# Fitting a nanobody to an acyl carrier protein

The nanobody covers a mostly helical surface on an acyl carrier protein from Flavobacteriaceae, where methionines and other hydrophobic residues lie among serines and acidic side chains. Every structure and every change in binding described here is computed rather than measured.

Target sequence: MEESIIKHIEQELANEEIEDGLELTDDLLGSGILDSLGMMKLISFIEEAYSIQVAPEEMVIENFMTVESICKYINSKV

Starting nanobody: QVQLVESGGGLVQVGGSLRLSCVVSGSVSSLDPIGWYRQAPGKRREMVADILSDRYILYAGSVKGRFTISRDNAKKTSYLQMNNVKPEDTGVYYCRLQLSGDYWGQGTQVTVSS

Predicted starting complex, target first:
């Protein structure tokens, strides 16, 4: 799960190439790895790849801030 | 040239309400994404609420259920409705528009007092 999400971010969404790899705890939006459009695309990718729907009440940055948070969120839905 | 002007800041009592406005001027085709960030003294600027698209509206967990972001595309304006404010909501609030560029307003001060 973590590796698949990291790969997608690095290859498809990141604004710039990530030299040392993405850490599980990197703040995706706060560090500038993703802009708001990139975050939208990431949430859309997660919904499709894991067959989940993010409810409006679950649309909080804490669920999507890091790869670690995203994986915990997905595991709570499956 | 795109300019963002925030207004509506000021002094508000704990538990009170305040509505911030961000008027976007210049040649813009859309207000997506548009969001609100805040910065308390000595702290990093943090995301408060962001309209990523009509379907995806993202909030900081600390404001969820208390703050509501909205926009009026006809008026080129975004609003942040702040309800049940707390002392930790004190800070300078900035609007941000991310289109082909990254645009910030100059900020509006919100001070929560007991």
């Amino acid at each position: 799960m973590e590796e698949s999400i990291i790969k997608h971010i690095e290859q498809e969404l990141a604004n710039e190439e990530i030299e040392d790899g993405l850490e599980l705890t990197d703040d995706l939006l706060g560090s500038g790895i993703l802009d708001s459009l990139g975050m939208m695309k990431l949430i859309s990718f997660i919904e499709e790849a894991y067959s989940i729907q993010v409810a409006p009440e679950e649309m909080v940055i804490e669920n999507f801030m890091t790869v670690e948070s995203i994986c915990k969120y997905i595991n709570s839905k499956v | 040239q795109v300019q963002l002007v925030e207004s509506g800041g000021g002094l508000v009592q704990v538990g009170g309400s305040l509505r911030l406005s961000c008027v976007v001027s210049g040649s813009v085709s859309s207000l997506d994404p548009i969001g609100w960030y805040r910065q308390a003294p000595g702290k990093r600027r943090e995301m408060v609420a962001d309209i990523l698209s009509d379907r995806y509206i993202l909030y900081a967990g600390s404001v969820k259920g208390r703050f509501t972001i909205s926009r009026d595309n006809a008026k080129k304006t975004s609003y942040l409705q702040m309800n049940n404010v707390k002392p930790e909501d004190t800070g300078v609030y900035y609007c941000r528009l991310q289109l082909s560029g990254d645009y910030w307003g100059q900020g509006t001060q919100v001070t929560v007092s007991s």

Numbering is sequential along each chain, not an antibody scheme. Residues belong to the nanobody unless marked as the target's. Each variant is made from, and compared with, the working design, meaning the best so far.

## p.Tyr56Pro and p.Tyr59Glu

Would these CDR2 changes make a stronger or weaker binder?

Result: Weaker, by prediction. Tyr56 lies against target Met40, Ile43, Ser44 and Met59 and hydrogen-bonds to target Glu47. Tyr59 pairs its backbone with target Met59 and Ile61. The variant cannot be placed reliably, so its contacts are unknown.

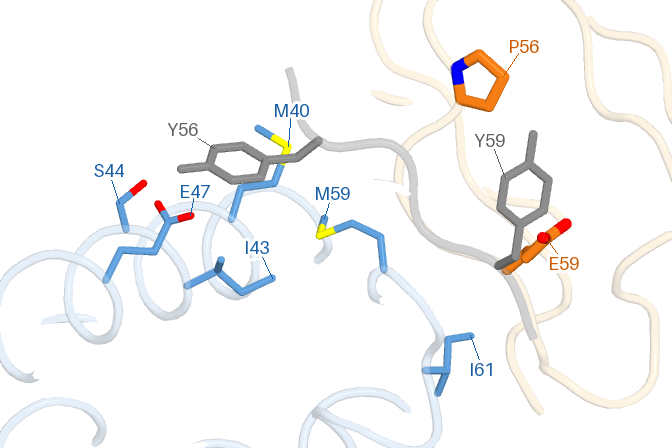
Old (gray) and new (orange) side chains for p.Tyr56Pro and p.Tyr59Glu, with target residues including Met40, Glu47 and Met59 in blue. Each close-up shows one of several predicted models, with close polar atoms joined by dashes; the text follows the consensus of the predictions, so the two can differ.

## p.Leu52Phe and p.Leu58Phe

If these CDR2 phenylalanines were the only difference, would binding stay the same?

Result: No, it is predicted to decrease. Leu52 rests against target Ser36, Met39 and Met40, and Leu58 against target Met59, Val60 and Ile61. Rings may be too bulky here, but the variant's position is too uncertain to tell.

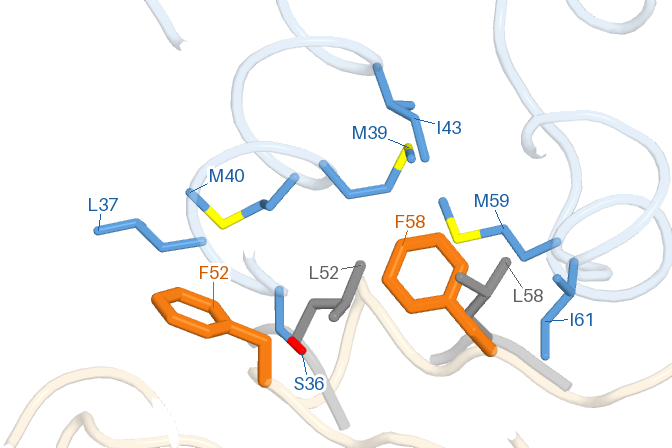
p.Leu52Phe and p.Leu58Phe, with target Ser36, Met39, Met40, Met59 and Ile61.

## p.Asp50Thr and p.Leu58Val

Briefly, what does this CDR2 pair do to binding?

Result: It impairs predicted binding. Asp50 hydrogen-bonds to target Ser36, which Thr50 only grazes. Val58 keeps leucine's partners, although a shorter side chain may fit them less snugly.

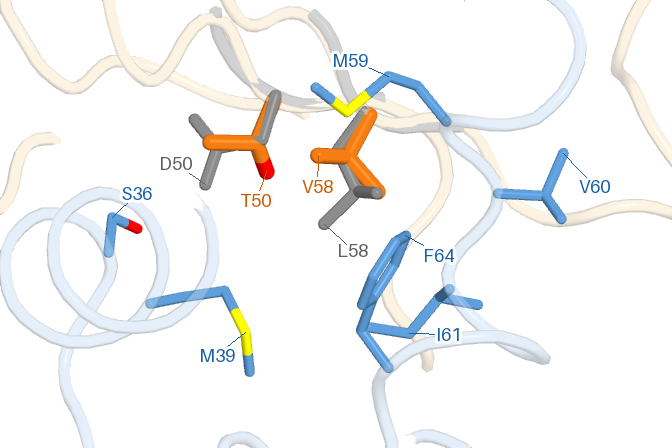
p.Asp50Thr and p.Leu58Val, with target Ser36, Met59, Val60 and Ile61.

## p.Ser53Tyr and p.Ile57Val

Does this CDR2 variant hold the target as well as before?

Result: No, its modelled hold is weaker. Tyr53 rests on target Met40, which serine only brushes, and position 57 remains marginal. Tyr56 loses target Ser44, but the contacts offer no clear explanation.

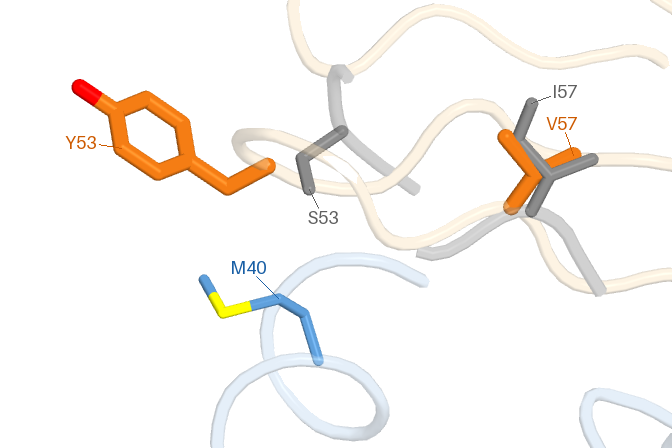
p.Ser53Tyr and p.Ile57Val, with target Met40.

## p.Ile57Leu and p.Leu58Ser

Before these CDR2 changes go on an order sheet, do they hurt binding?

Result: Yes, predicted binding suffers. Ile57 hardly reaches the target, while Leu58 covers target Met59, Val60 and Ile61. Small, polar serine probably suits that greasy patch poorly, though no dependable structure emerges.

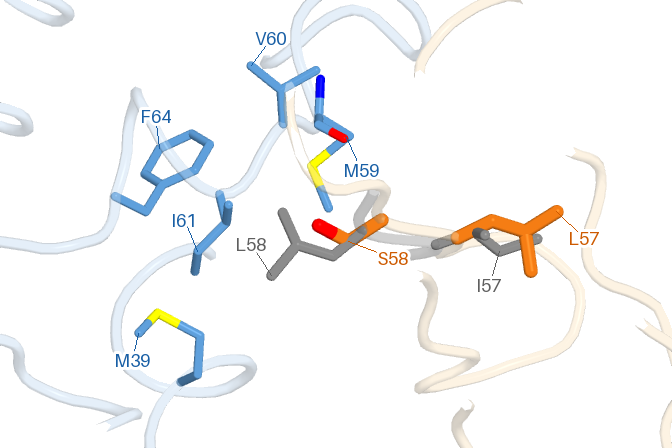
p.Ile57Leu and p.Leu58Ser laid onto the working design's pose, with target Met59, Val60 and Ile61.

## p.Pro33Asn and p.Leu58Ile

Is it correct that this variant outperforms the working design?

Result: No, it is predicted to underperform. In CDR1, Asn33 meets target Ser36 as proline does, and Ile58 retains leucine's partners. Tyr56 loses its packing against target Glu47, but the cause of the decline is unclear.

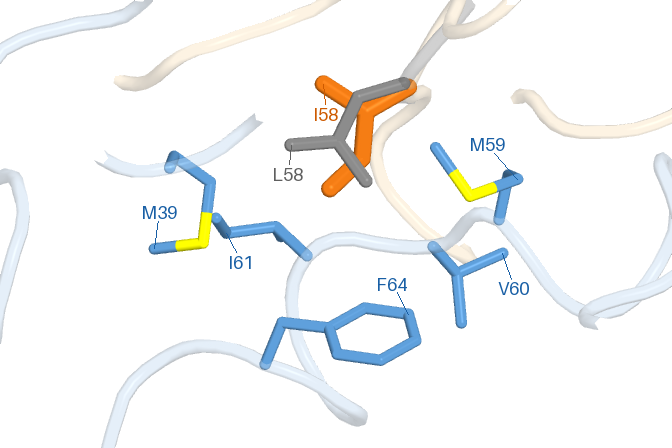
p.Leu58Ile, with target Met59, Val60 and Ile61.

## p.Asp50Leu and p.Gln98Glu

With these changes, would you call the nanobody a stronger or weaker binder?

Result: Stronger, by prediction, and both join the working design. Leu50 replaces a hydrogen bond to target Ser36 with packing. In CDR3, Glu98 keeps glutamine's hydrogen bond to that serine and adds one to its backbone. A carboxylate accepts hydrogen bonds through both oxygens, which may suit this site, though either change could supply the gain.

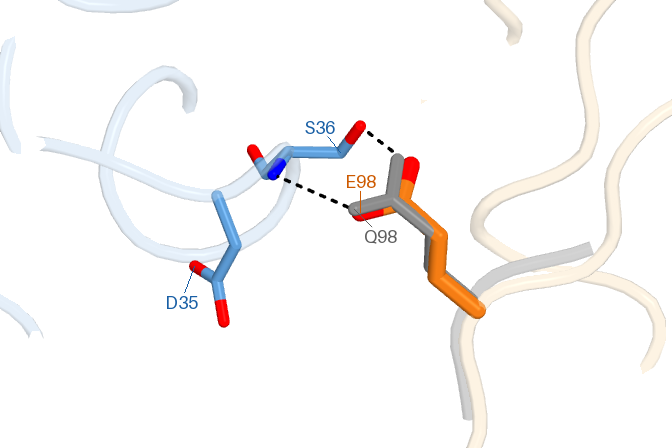
p.Gln98Glu, with target Asp35 and Ser36.

## p.Arg55Asn and p.Tyr56Thr

With only these two CDR2 differences, would binding remain the same?

Result: No, it is expected to decrease. Asn55 gives up arginine's salt bridge to target Glu47, and Thr56 retains only target Met59 from tyrosine's broad footprint. Leu58 also loses target Ile61. The shorter side chains probably cover too little surface.

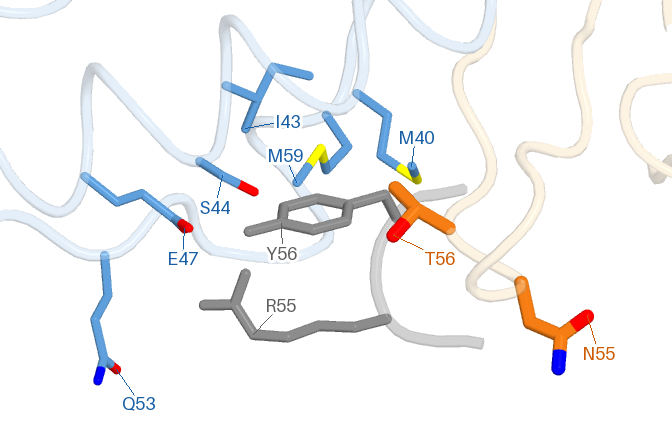
p.Arg55Asn and p.Tyr56Thr, with target Met40, Ile43, Glu47 and Met59.

## p.Ser53Arg and p.Leu58Met

In short, how does this pair affect binding?

Result: It greatly impairs predicted binding. Long, flexible side chains replace Ser53, beside target Met40, and Leu58, on the hydrophobic patch around target Val60. Crowding is possible, but there is no trustworthy pose to inspect.

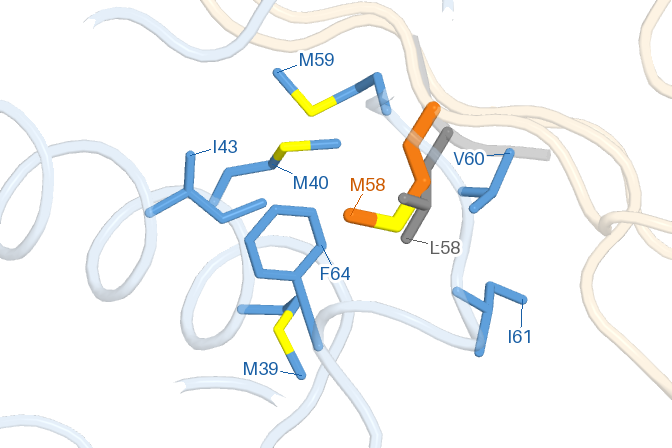
p.Leu58Met, with target Met39, Met59, Val60 and Ile61.

## p.Leu31Ile and p.Asp32Asn

Does this CDR1 variant still hold on as well?

Result: Yes, about as well in the model, and the working design stays. Neither position touches the target steadily, before or after, which probably explains the tolerance.

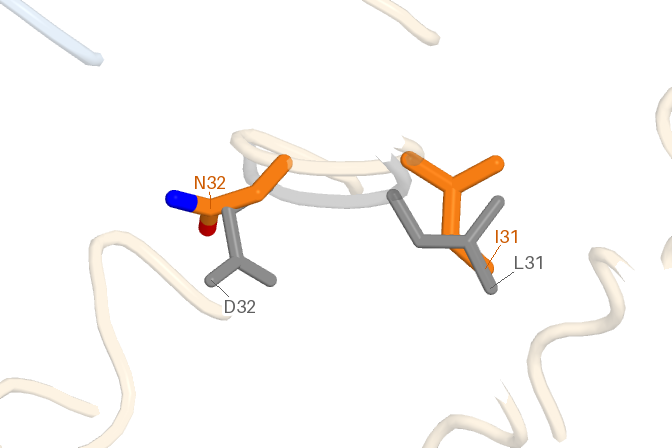
p.Leu31Ile and p.Asp32Asn, with no target residue near enough to draw.

## p.Ser30Asp and p.Glu98Gln

Before ordering this variant, should you expect it to hurt binding?

Result: Yes, predicted binding suffers badly. Position 30 in CDR1 has no steady contact either way. Gln98 still hydrogen-bonds to target Ser36 but loses the bond to its backbone. That loss is the likelier cause, although extra negative charge facing an acidic target may contribute.

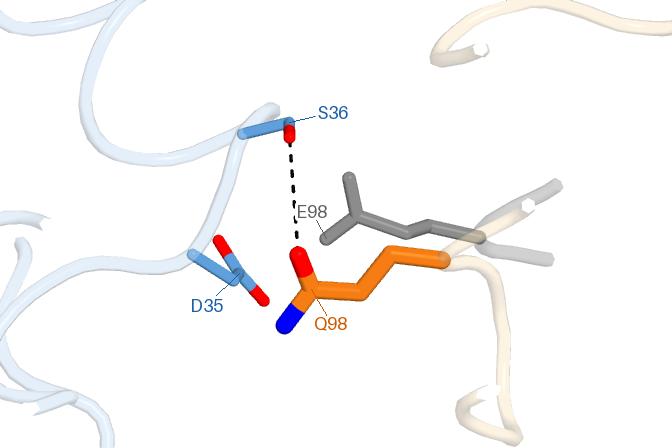
p.Glu98Gln, with target Asp35 and Ser36.

## p.Pro33Phe and p.Ile57Pro

Is it fair to say this variant outperforms the working design?

Result: Yes, it is predicted to, and both changes carry forward. Pro33 meets only target Ser36, whereas Phe33 also reaches target Leu37 and Met40, plausibly burying more hydrophobic surface. Pro57, like isoleucine, just skims target Met59. Meanwhile Tyr56 leaves target Met40, Ile43 and Ser44 for target Pro56, and Arg55 gains target Ile43.

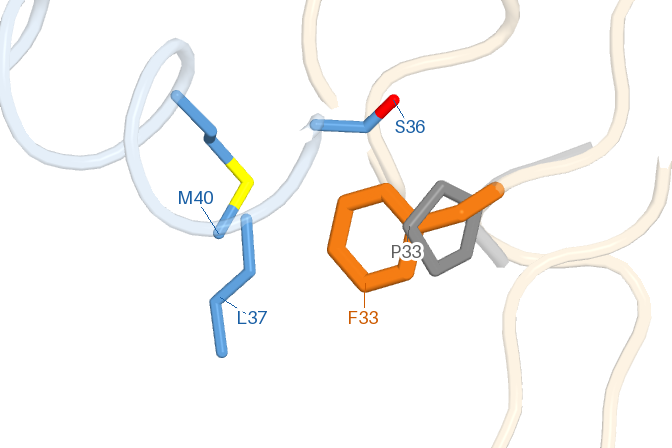
p.Pro33Phe, with target Ser36, Leu37 and Met40.

## p.Phe33Tyr and p.Glu98Arg

Would these changes give a stronger or weaker binder?

Result: Far weaker, by prediction. Tyr33 gains a backbone hydrogen bond to target Ser36, but both it and Leu52 lose target Met40. Arg98 forfeits glutamate's hydrogen bonds to target Ser36, presumably because its side chain donates rather than accepts them.

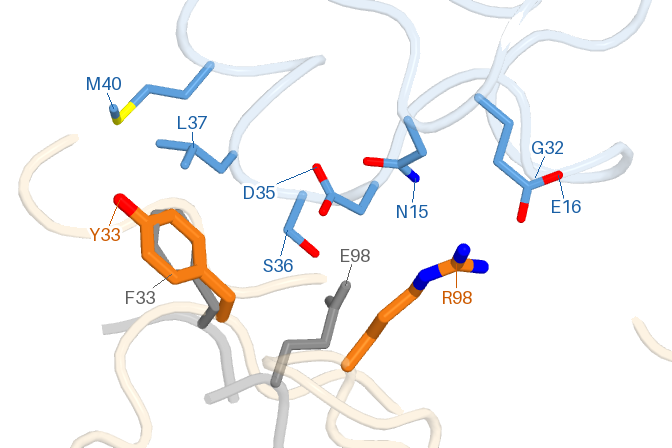
p.Phe33Tyr and p.Glu98Arg, with target Asp35, Ser36, Leu37 and Met40.

## p.Tyr59Arg and p.Glu98Gly

If nothing else differed, would binding be unchanged?

Result: No, it is predicted to fall sharply. Glycine has no side chain to reproduce the bonds from Glu98 to target Ser36. Whether Arg59 keeps the backbone pairing with target Met59 and Ile61 is unknown, as the modelled complex is unreliable.

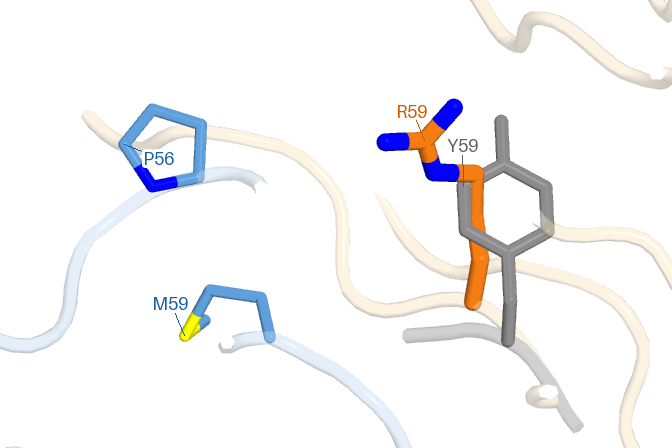
p.Tyr59Arg, with target Pro56 and Met59.

## p.Ser53Gly and p.Arg55Ile

Briefly, what do these CDR2 changes mean for binding?

Result: They improve predicted binding, and both are kept. Ile55 lacks arginine's salt bridge to target Glu47 but still lies against target Met40 and Ile43, whose nonpolar side chains may prefer it. Gly53 has less contact with target Met40 than serine does, and Tyr56 gains target Met59, so the loop may simply settle better.

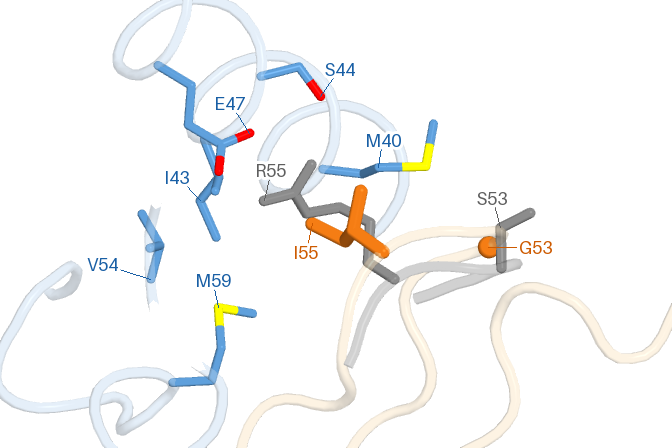
p.Ser53Gly and p.Arg55Ile, with target Met40, Ile43, Glu47 and Met59.

## p.Asp32Asn and p.Ile34Val

Does this CDR1 variant grip the target as well as before?

Result: Yes, its computed grip is comparable, and neither change is adopted. Both are conservative, and neither the old nor the new residues make lasting target contact.

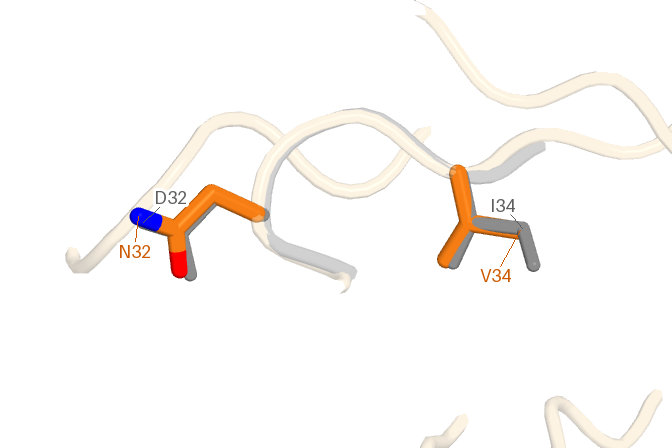
p.Asp32Asn and p.Ile34Val, with no target residue close enough to show.

## p.Gly53Ser and p.Tyr59Gly

Before this pair is ordered, does it hurt binding?

Result: Yes, modelled binding suffers. Position 53 still just brushes target Met40, and Gly59 preserves the backbone pairing. Framework Lys64 moves its hydrogen bond from the backbone of target Pro56 to that of target Glu57. These contacts explain little, though glycine may loosen the paired strand.

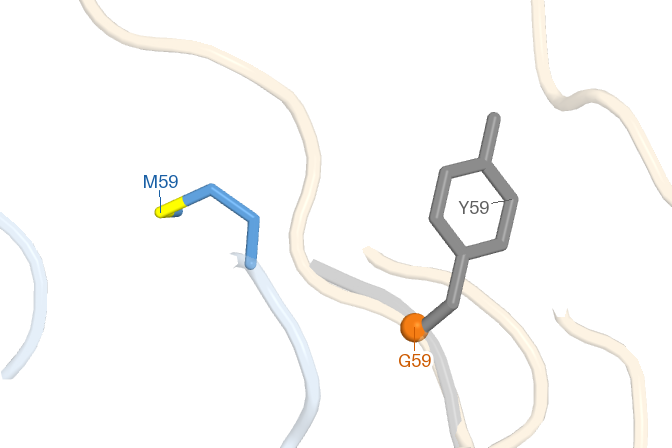
p.Tyr59Gly, with target Met59.

## p.Phe33Tyr and p.Ile55Val

Is it correct to say this variant binds better than the working design?

Result: No, it is predicted to bind far less well. Tyr33 keeps phenylalanine's partners, while Val55 retains target Met40 but loses target Ile43. Reduced packing, a hydroxyl near nonpolar surface, or both may be responsible.

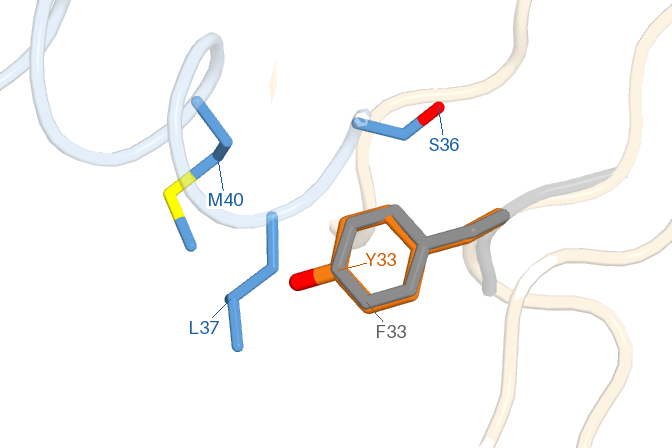
p.Phe33Tyr, with target Ser36, Leu37 and Met40.

## p.Gly53Ala and p.Tyr59Phe

Would you call this variant a stronger or weaker binder?

Result: Neither; predicted binding is comparable, and the working design stands. Ala53 grazes target Met40 as glycine does, and Phe59 maintains the backbone bonds to target Met59 and Ile61. Tyrosine's hydroxyl appears dispensable here.

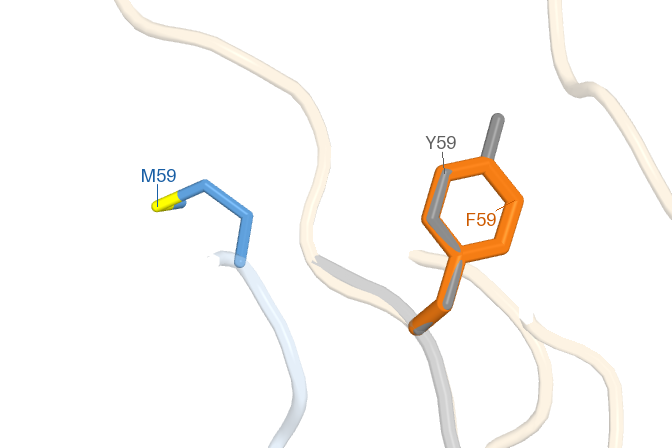
p.Tyr59Phe, with target Met59.

## The final design

The best design carries p.Pro33Phe, p.Asp50Leu, p.Ser53Gly, p.Arg55Ile, p.Ile57Pro and p.Gln98Glu. It is predicted to bind far better than the starting nanobody, with a confidently modelled interface.

Final sequence: QVQLVESGGGLVQVGGSLRLSCVVSGSVSSLDFIGWYRQAPGKRREMVALILGDIYPLYAGSVKGRFTISRDNAKKTSYLQMNNVKPEDTGVYYCRLELSGDYWGQGTQVTVSS

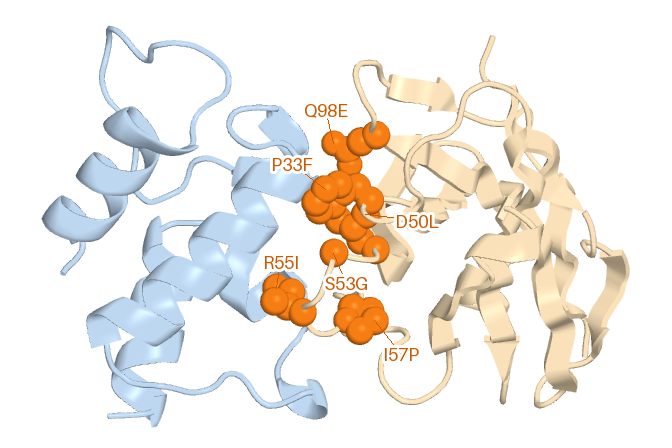
The final complex, with the target pale blue, the nanobody pale orange and the changed side chains as orange spheres.

## What this target wants from a binder

Because the changes come in pairs, preferences at single positions are inferences. Around target Ser36, the predictions favor glutamate at 98 as a hydrogen-bond acceptor, despite the like charge of nearby target Asp35, with Leu50 and Leu52 packed alongside. Along target Leu37, Met40 and Ile43, they favor nonpolar cover from Phe33 and Ile55, with a tiny glycine or alanine at 53. A salt bridge to target Glu47 appears unnecessary.

From target Pro56 to Glu62, they favor keeping Tyr56 and Leu58 for packing, and an aromatic residue at 59, whose backbone pairs with the target's. Framework Met47, Gly61 and Lys64 also contact this stretch but remain untested.

The predictions argue against replacing Glu98 or Leu58, putting tyrosine at 33, adding bulk at 53, shortening the side chains at 55 or 56, and placing glycine or a charge at 59.